The target is a HEAT repeat domain-containing protein from Cyanobacteriota. The site is a mostly helical surface that mixes acidic side chains with hydrophobic ones, and the binder is a 119-residue nanobody (VHH).

Target sequence: MSFLHLDEYLNKEFSPDNWSDSAVIYALELVQKLTPADWDELKSCWRERPQEWQYRCAEIISDGDSQQAIPLLLEMLETPDDELTLTAADSLRSIEAAKQNLYLNPDVLKRLQVLSQSSSIAQIIVNELLKKLPVRL

Starting nanobody: EVQLVESGGGLVQAGGSLRLSCAASGFTVSHPGMGWYRQAPGKQRVVVASIFPAGNTLYPDSVKGRFTISRDNAKNTVYLQMNSLKPEDTAVYYCAKLGLMTSSSPDHWGQGTQVTVSS

The two are predicted to dock like this:
Amino acid sequence: MSFLHLDEYLNKEFSPDNWSDSAVIYALELVQKLTPADWDELKSCWRERPQEWQYRCAEIISDGDSQQAIPLLLEMLETPDDELTLTAADSLRSIEAAKQNLYLNPDVLKRLQVLSQSSSIAQIIVNELLKKLPVRL
Amino acid sequence: EVQLVESGGGLVQAGGSLRLSCAASGFTVSHPGMGWYRQAPGKQRVVVASIFPAGNTLYPDSVKGRFTISRDNAKNTVYLQMNSLKPEDTAVYYCAKLGLMTSSSPDHWGQGTQVTVSS
Repeated sequence: MSFLHLDEYLNKEFSPDNWSDSAVIYALELVQKLTPADWDELKSCWRERPQEWQYRCAEIISDGDSQQAIPLLLEMLETPDDELTLTAADSLRSIEAAKQNLYLNPDVLKRLQVLSQSSSIAQIIVNELLKKLPVRL
Repeated sequence: EVQLVESGGGLVQAGGSLRLSCAASGFTVSHPGMGWYRQAPGKQRVVVASIFPAGNTLYPDSVKGRFTISRDNAKNTVYLQMNSLKPEDTAVYYCAKLGLMTSSSPDHWGQGTQVTVSS
């Protein structure tokens, strides 16, 4: 039930101001209630959801169970959608637990370096994420 | 109409502090986020602090630990607290309404406020 509720909520029509001011708070509460089975459903369906759903999802799951969120965010980094990639990178850099077990394949690393040139904000996001990688990468 | 009005700039001795304010109108400061940028003479305008809708912040290494961005949604105002100021922080500081896309330039800029840090 928690997955269905979150899925429906992320699909709702929100103005940008409504999402950022209030609606995101309730979405964060829903993420906190996800069971492992709910996370499995989320991981199986996100690629087929609309772009705005995907951006919202990538933004909020950083507040959830990090062991569940990190693998999903790593999958989102591999998307061809530049904004989803940067949103996932921003969420990953904010998760303290990502520090020890984060692995990025060479193609993702190369793409992140290119994206870092798109804005000074993107540069900071990518640089901070790359600082979390194990030294031997 | 989007308007951004900075205040609080001025001359300060190295090691000192300043607090910049940015009063916003025509939109809410929580979305899509706000930033402080600075431009030294002959240089490009670069971000020194950002605050995003969920309240998370970003700072480049050159100011991290010294600068703090905050917002007051009720007053529709964003602040930049600048501590331990150095001569290299001398620049015009701009408040900016961030774009919807992380990869894009800000949508709107304030007029800027001069900060001068003397040795």

Numbering runs sequentially along each chain, without an antibody scheme. All structures and binding effects here are computed, not measured.

## Step 1: Y59D

With Y59D applied, predicted binding is reduced, so the start remains the current lead. Y59 in CDR2 only grazes target I124 and E128, yet the aspartate variant cannot be placed reliably. Extra negative charge near target E128 may contribute, but such light contacts explain little.

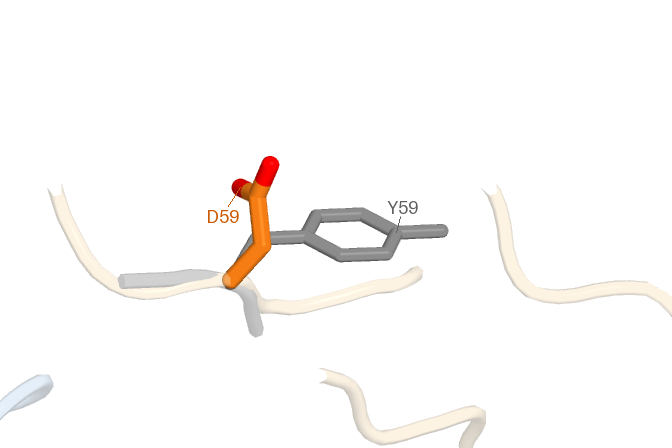
Y59D, with no target residue near enough to draw; close-ups show the old side chain in gray, the new in orange and target residues in blue. These views use one predicted model apiece and draw its polar contacts as dashes; a bond that most other predictions lack is treated as absent in the text.

## Step 2: T102M

With T102M installed, the nanobody is expected to be a superior binder, and it becomes the current lead. This CDR3 residue keeps its backbone hydrogen bonds to target E83 and S119. It gives up threonine's side-chain bond to E83, but now rests against target E83 and D90 as well as L86. The added packing probably outweighs the lost polar contact.

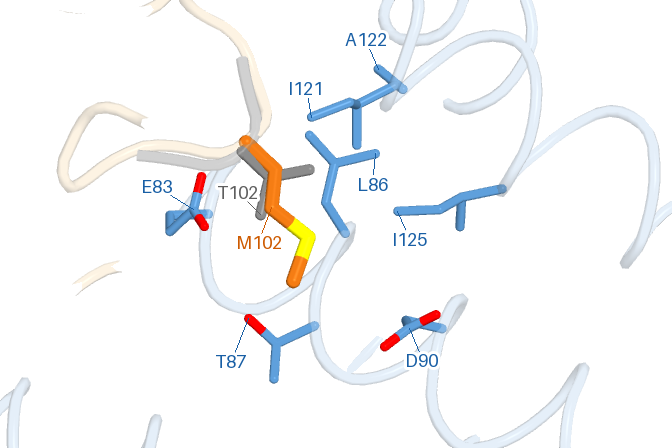
T102M among target E83, L86, T87, D90 and I125.

## Step 3: M102A

The binder with M102A is a weaker predicted hit than the current lead, so methionine stays. Alanine is too short to reproduce the packing against target E83, L86 and D90, and no dependable bound arrangement emerges. This suggests the position needs some side-chain bulk.

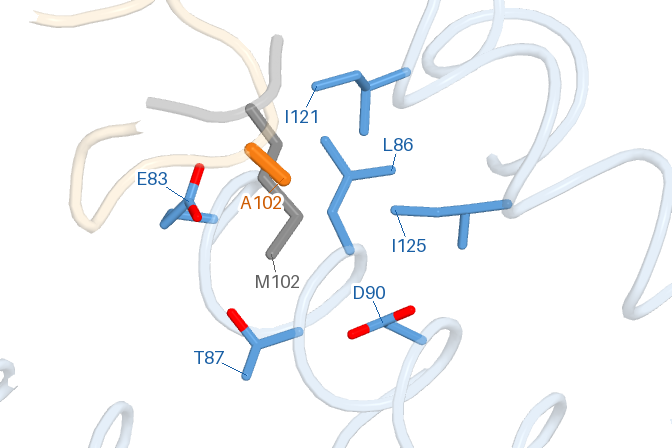
M102A beside target E83, L86 and D90.

## Step 4: S30N/L58E

With S30N/L58E applied, modelled binding drops sharply, and the pair is discarded. In the current lead, S30 in CDR1 hydrogen-bonds to target S20 and D21, while L58 in CDR2 lies against target R93, I124 and I125. The variant's placement is uncertain. A carboxylate facing isoleucines is a plausible problem, but the mutations cannot be judged separately.

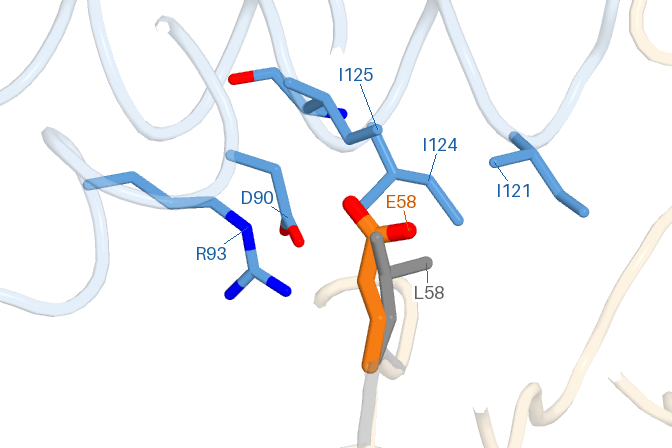
L58E overlaid on the earlier design's pose, near target R93, I121, I124 and I125.

## Step 5: S103G

With S103G installed, the nanobody is predicted to be an equivalent binder, and serine is retained. Either residue at this CDR3 position only brushes target E83, L86, S118 and S119, so there seems little to lose. Binder H31 gains a backbone hydrogen bond to target S20, without evident benefit.

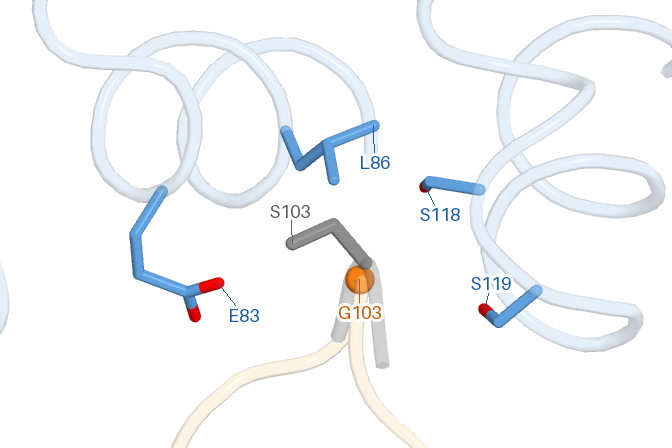
S103G next to target E83, L86, S118 and S119.

## Step 6: A54R

The binder with A54R is a much stronger predicted hit and takes over as the current lead. Alanine in CDR2 simply sits against target E59. Arginine reaches along target V24 and L28 and forms a salt bridge with D63. Its long aliphatic stem and positive tip likely suit a spot where hydrophobic surface borders acidic residues.

Elsewhere, binder H31 gains a backbone hydrogen bond to target S20, binder M102 meets target T87, and binder D61 is no longer close to the similarly charged target E128.

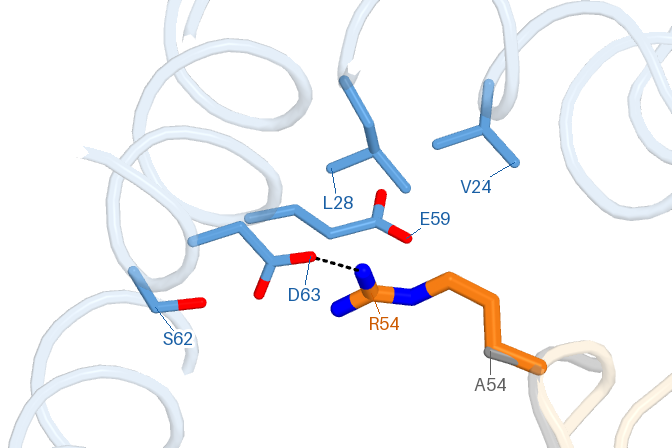
A54R, with the old binder overlaid on the new pose, near target V24, L28, E59 and D63.

## Step 7: Y59I

With Y59I applied, computed binding is reduced, and tyrosine stays. Isoleucine loses the faint contact with target I124 and only skims E128. Binder H31 loses its backbone bond to target S20, and binder D61 again approaches target E128. Since both aspartate and isoleucine fare worse, tyrosine may help indirectly by supporting the nanobody's local shape.

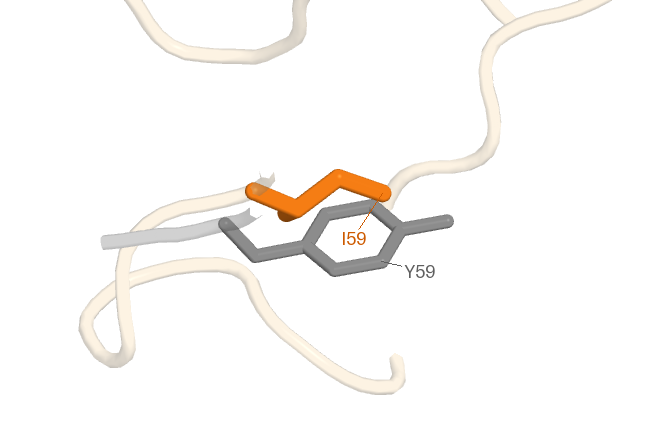
Y59I, with no target residue within drawing distance.

## Step 8: S103D

With S103D installed, the nanobody is expected to be a far inferior binder, and the mutation is dropped. In the current lead, S103 hydrogen-bonds to target E83 through both backbone and side chain. Aspartate loses those bonds and sits near target D82, making charge repulsion the likely cause. Binder H31 also loses hydrogen bonds to target S20 and D21.

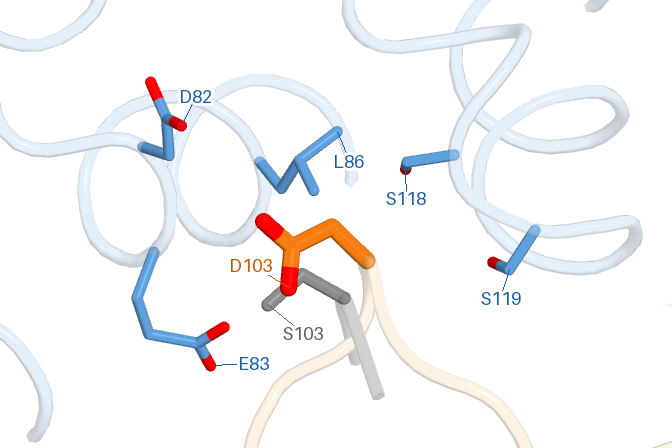
S103D beside target D82, E83 and L86.

## Step 9: P53L

The binder with P53L is a weaker predicted hit, so proline is kept. P53 in CDR2 nestles against target S20, whereas leucine contacts V24 instead. Binder H31 loses its backbone bond to target S20 and its packing against D21. Compact, rigid proline may help seat the neighboring loops.

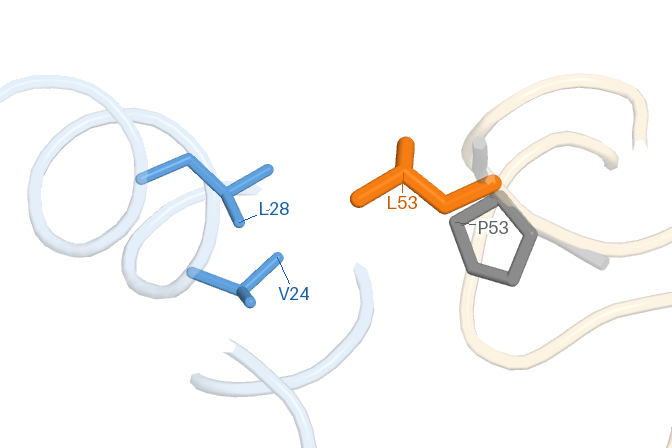
P53L, with the old binder overlaid on the new pose, near target V24 and L28.

## Step 10: L58N/L100Y

With L58N/L100Y applied, predicted binding is greatly reduced, and neither mutation carries forward. Binder L58 covers target I121 and I124; asparagine keeps I124 and hydrogen-bonds to target R93, but loses I121. At CDR3 position 100, tyrosine touches target P16 just as leucine does. Binder D61 also moves near target E128. Lost hydrophobic contact at position 58 would fit step 4 too, though neither step isolates it.

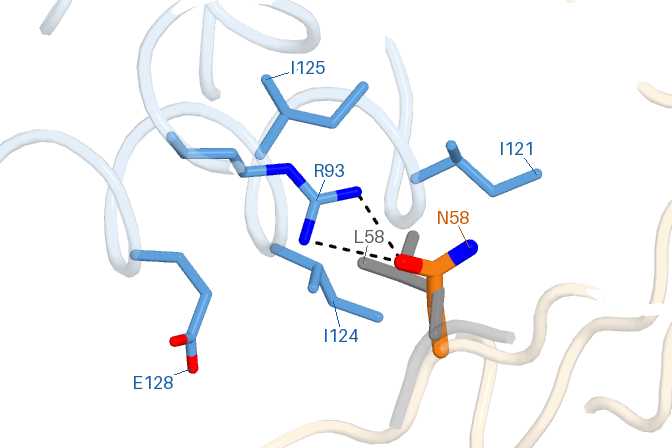
L58N among target R93, I121, I124 and I125.

## Step 11: P32Y/M102L

With P32Y/M102L installed, the nanobody is modelled as a far superior binder and becomes the current lead. P32 in CDR1 has no consistent target contact, while tyrosine lies against target P16 and D17 and hydrogen-bonds to D17. Binder L102 preserves the backbone bonds to target E83 and S119 and the packing with L86 and I125, shedding methionine's contacts with T87, D90 and I121.

Binder H31 gains packing with target S20 but loses a hydrogen bond to D21. The new aromatic contact and leucine's less flexible side chain could both help, so the credit belongs to the pair.

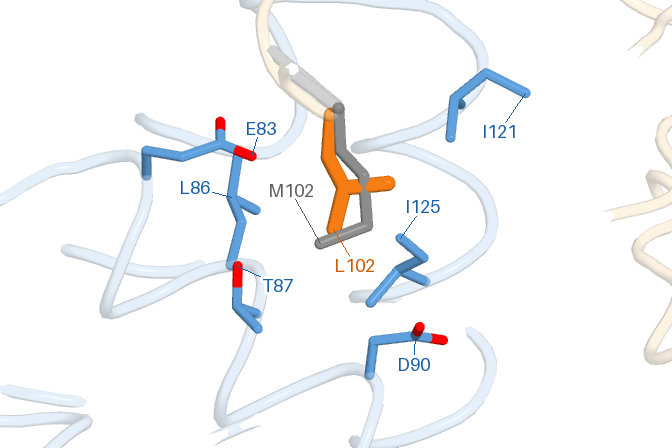
M102L surrounded by target E83, L86, T87, D90, I121 and I125.

## Step 12: H31T/N56Y

The binder with H31T/N56Y is a weaker predicted hit and is set aside. In CDR1, threonine trades histidine's hydrogen bond to target D17 for one to D21 and stops packing against S20. Binder Y32 also loses target P16. In CDR2, N56 only grazes target R93, while tyrosine hydrogen-bonds to D90. The CDR1 losses may outweigh that gain, although either mutation could be responsible.

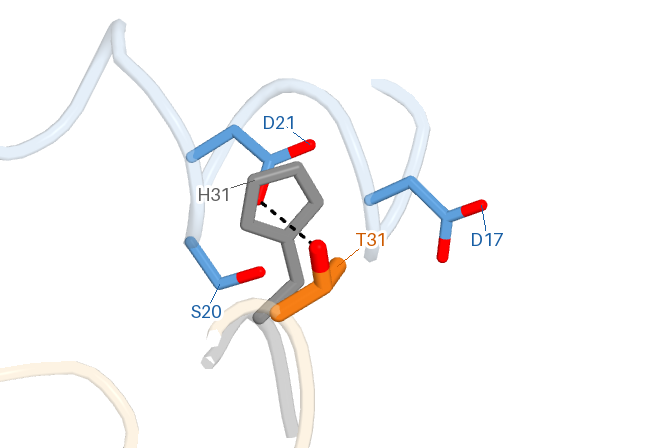
H31T facing target D17, S20 and D21.

## Step 13: S103N

With S103N applied, predicted binding is maintained, and the current lead stands. Asparagine keeps the backbone bond to target E83 and replaces serine's side-chain bond with packing against target L86. Binder V46 picks up target S120, while binder L102 loses its backbone bond to target S119. These changes apparently balance.

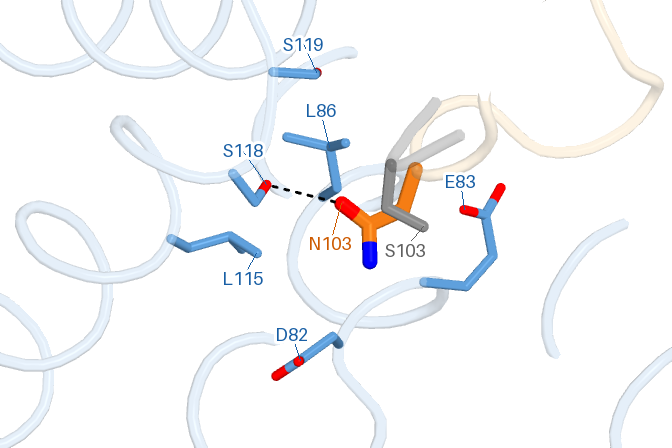
S103N near target D82, E83, L86 and S119.

## Step 14: L102I

With L102I installed, the nanobody is expected to be an equivalent binder, and leucine stays. Isoleucine retains the backbone bonds to target E83 and S119 and the contacts with L86 and I125, adding A122. This spot seems to accept either branching pattern in a medium-sized hydrophobic residue.

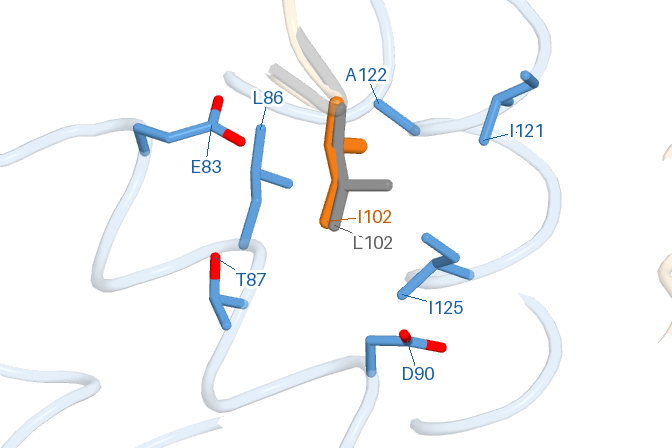
L102I among target E83, L86, A122 and I125.

## Step 15: L102Y/S103Y

The binder with L102Y/S103Y is a much weaker predicted hit and is not kept. Binder Y102 loses leucine's backbone bonds and hardly reaches target E83 and I121. Binder Y103 gives up serine's bonds to E83 and moves onto the surface position 102 occupied, contacting target L86, T87 and I125 and hydrogen-bonding to D90 and S119. The bulky rings probably push CDR3 out of register.

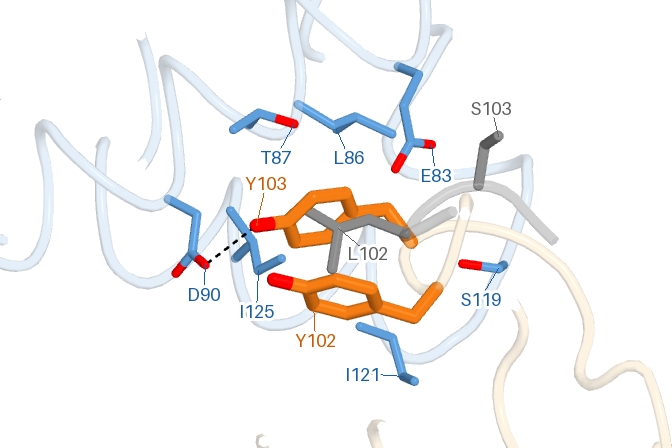
L102Y/S103Y with target E83, L86, D90, S119 and I125.

## Step 16: S103R

With S103R applied, computed binding is about the same, so serine remains. Arginine keeps the backbone bond to target E83, swaps the side-chain hydrogen bond for a salt bridge, and leans on target D82 and L86. The cost of desolvating and ordering a long side chain may cancel those gains.

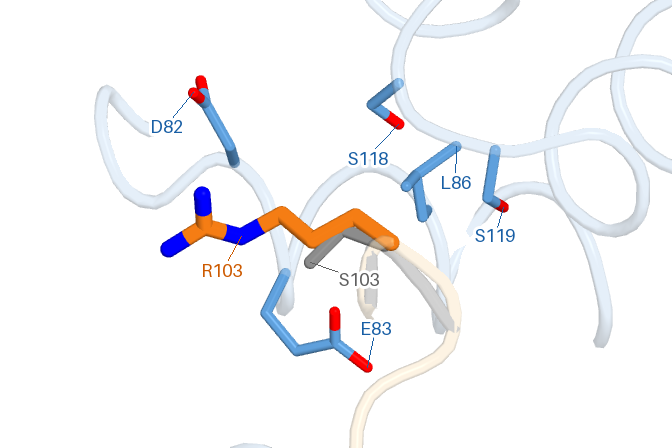
S103R alongside target D82, E83 and L86.

## Step 17: H31R/L102P

With H31R/L102P installed, the nanobody is predicted to be a far inferior binder, and the pair is rejected. Binder R31 forms a salt bridge with target D21 but loses histidine's contacts with D17. Binder P102 touches target T87, D90 and I125, yet leucine's backbone bonds to E83 and S119 are gone. Binder S103 also loses its backbone bond to target E83, and binder Y32 leaves target P16. Proline lacks a backbone NH and plausibly disrupts the loop's bonding, though arginine may share the blame.

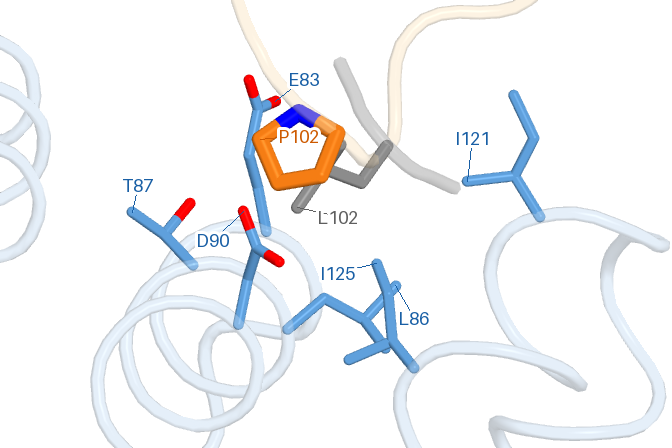
L102P near target E83, L86, T87, D90 and I125.

## The overall best and what the target wants

The best design comes from step 11. It carries P32Y/A54R/T102L relative to the start, is predicted to bind far better, and has a confidently modelled interface.

Final nanobody: EVQLVESGGGLVQAGGSLRLSCAASGFTVSHYGMGWYRQAPGKQRVVVASIFPRGNTLYPDSVKGRFTISRDNAKNTVYLQMNSLKPEDTAVYYCAKLGLMLSSSPDHWGQGTQVTVSS

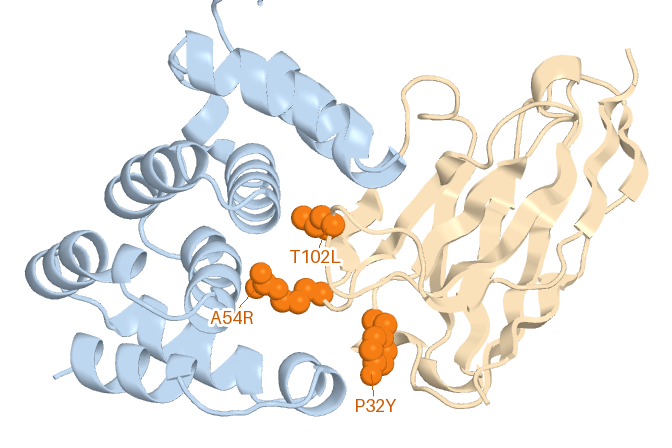
The whole final complex, with the target in pale blue, the binder in pale orange and the P32Y/A54R/T102L side chains as orange spheres.

The predictions favor a medium-sized hydrophobic residue at binder position 102, set against target L86 and I125 with its backbone bonded to E83 and S119. Leucine and isoleucine look interchangeable, and methionine beats threonine and alanine. They also favor arginine at binder position 54, facing target E59 and D63. Around target P16 to D21, the preferred binder residues are H31, Y32 and P53, although Y32 is supported only as part of a pair.

Binder V47, L58, P60 and L98 cover the hydrophobic patch of target I121, I124 and I125, while framework D61 and K64 pair with target K131 and E128. Binder position 103 tolerates serine, glycine, asparagine or arginine.

The predictions argue against aspartate at binder position 103 and against the replacements tried for P53 and Y59. On evidence from paired mutations only, they also disfavor a polar or acidic residue at 58, proline at 102, and tyrosines at both 102 and 103.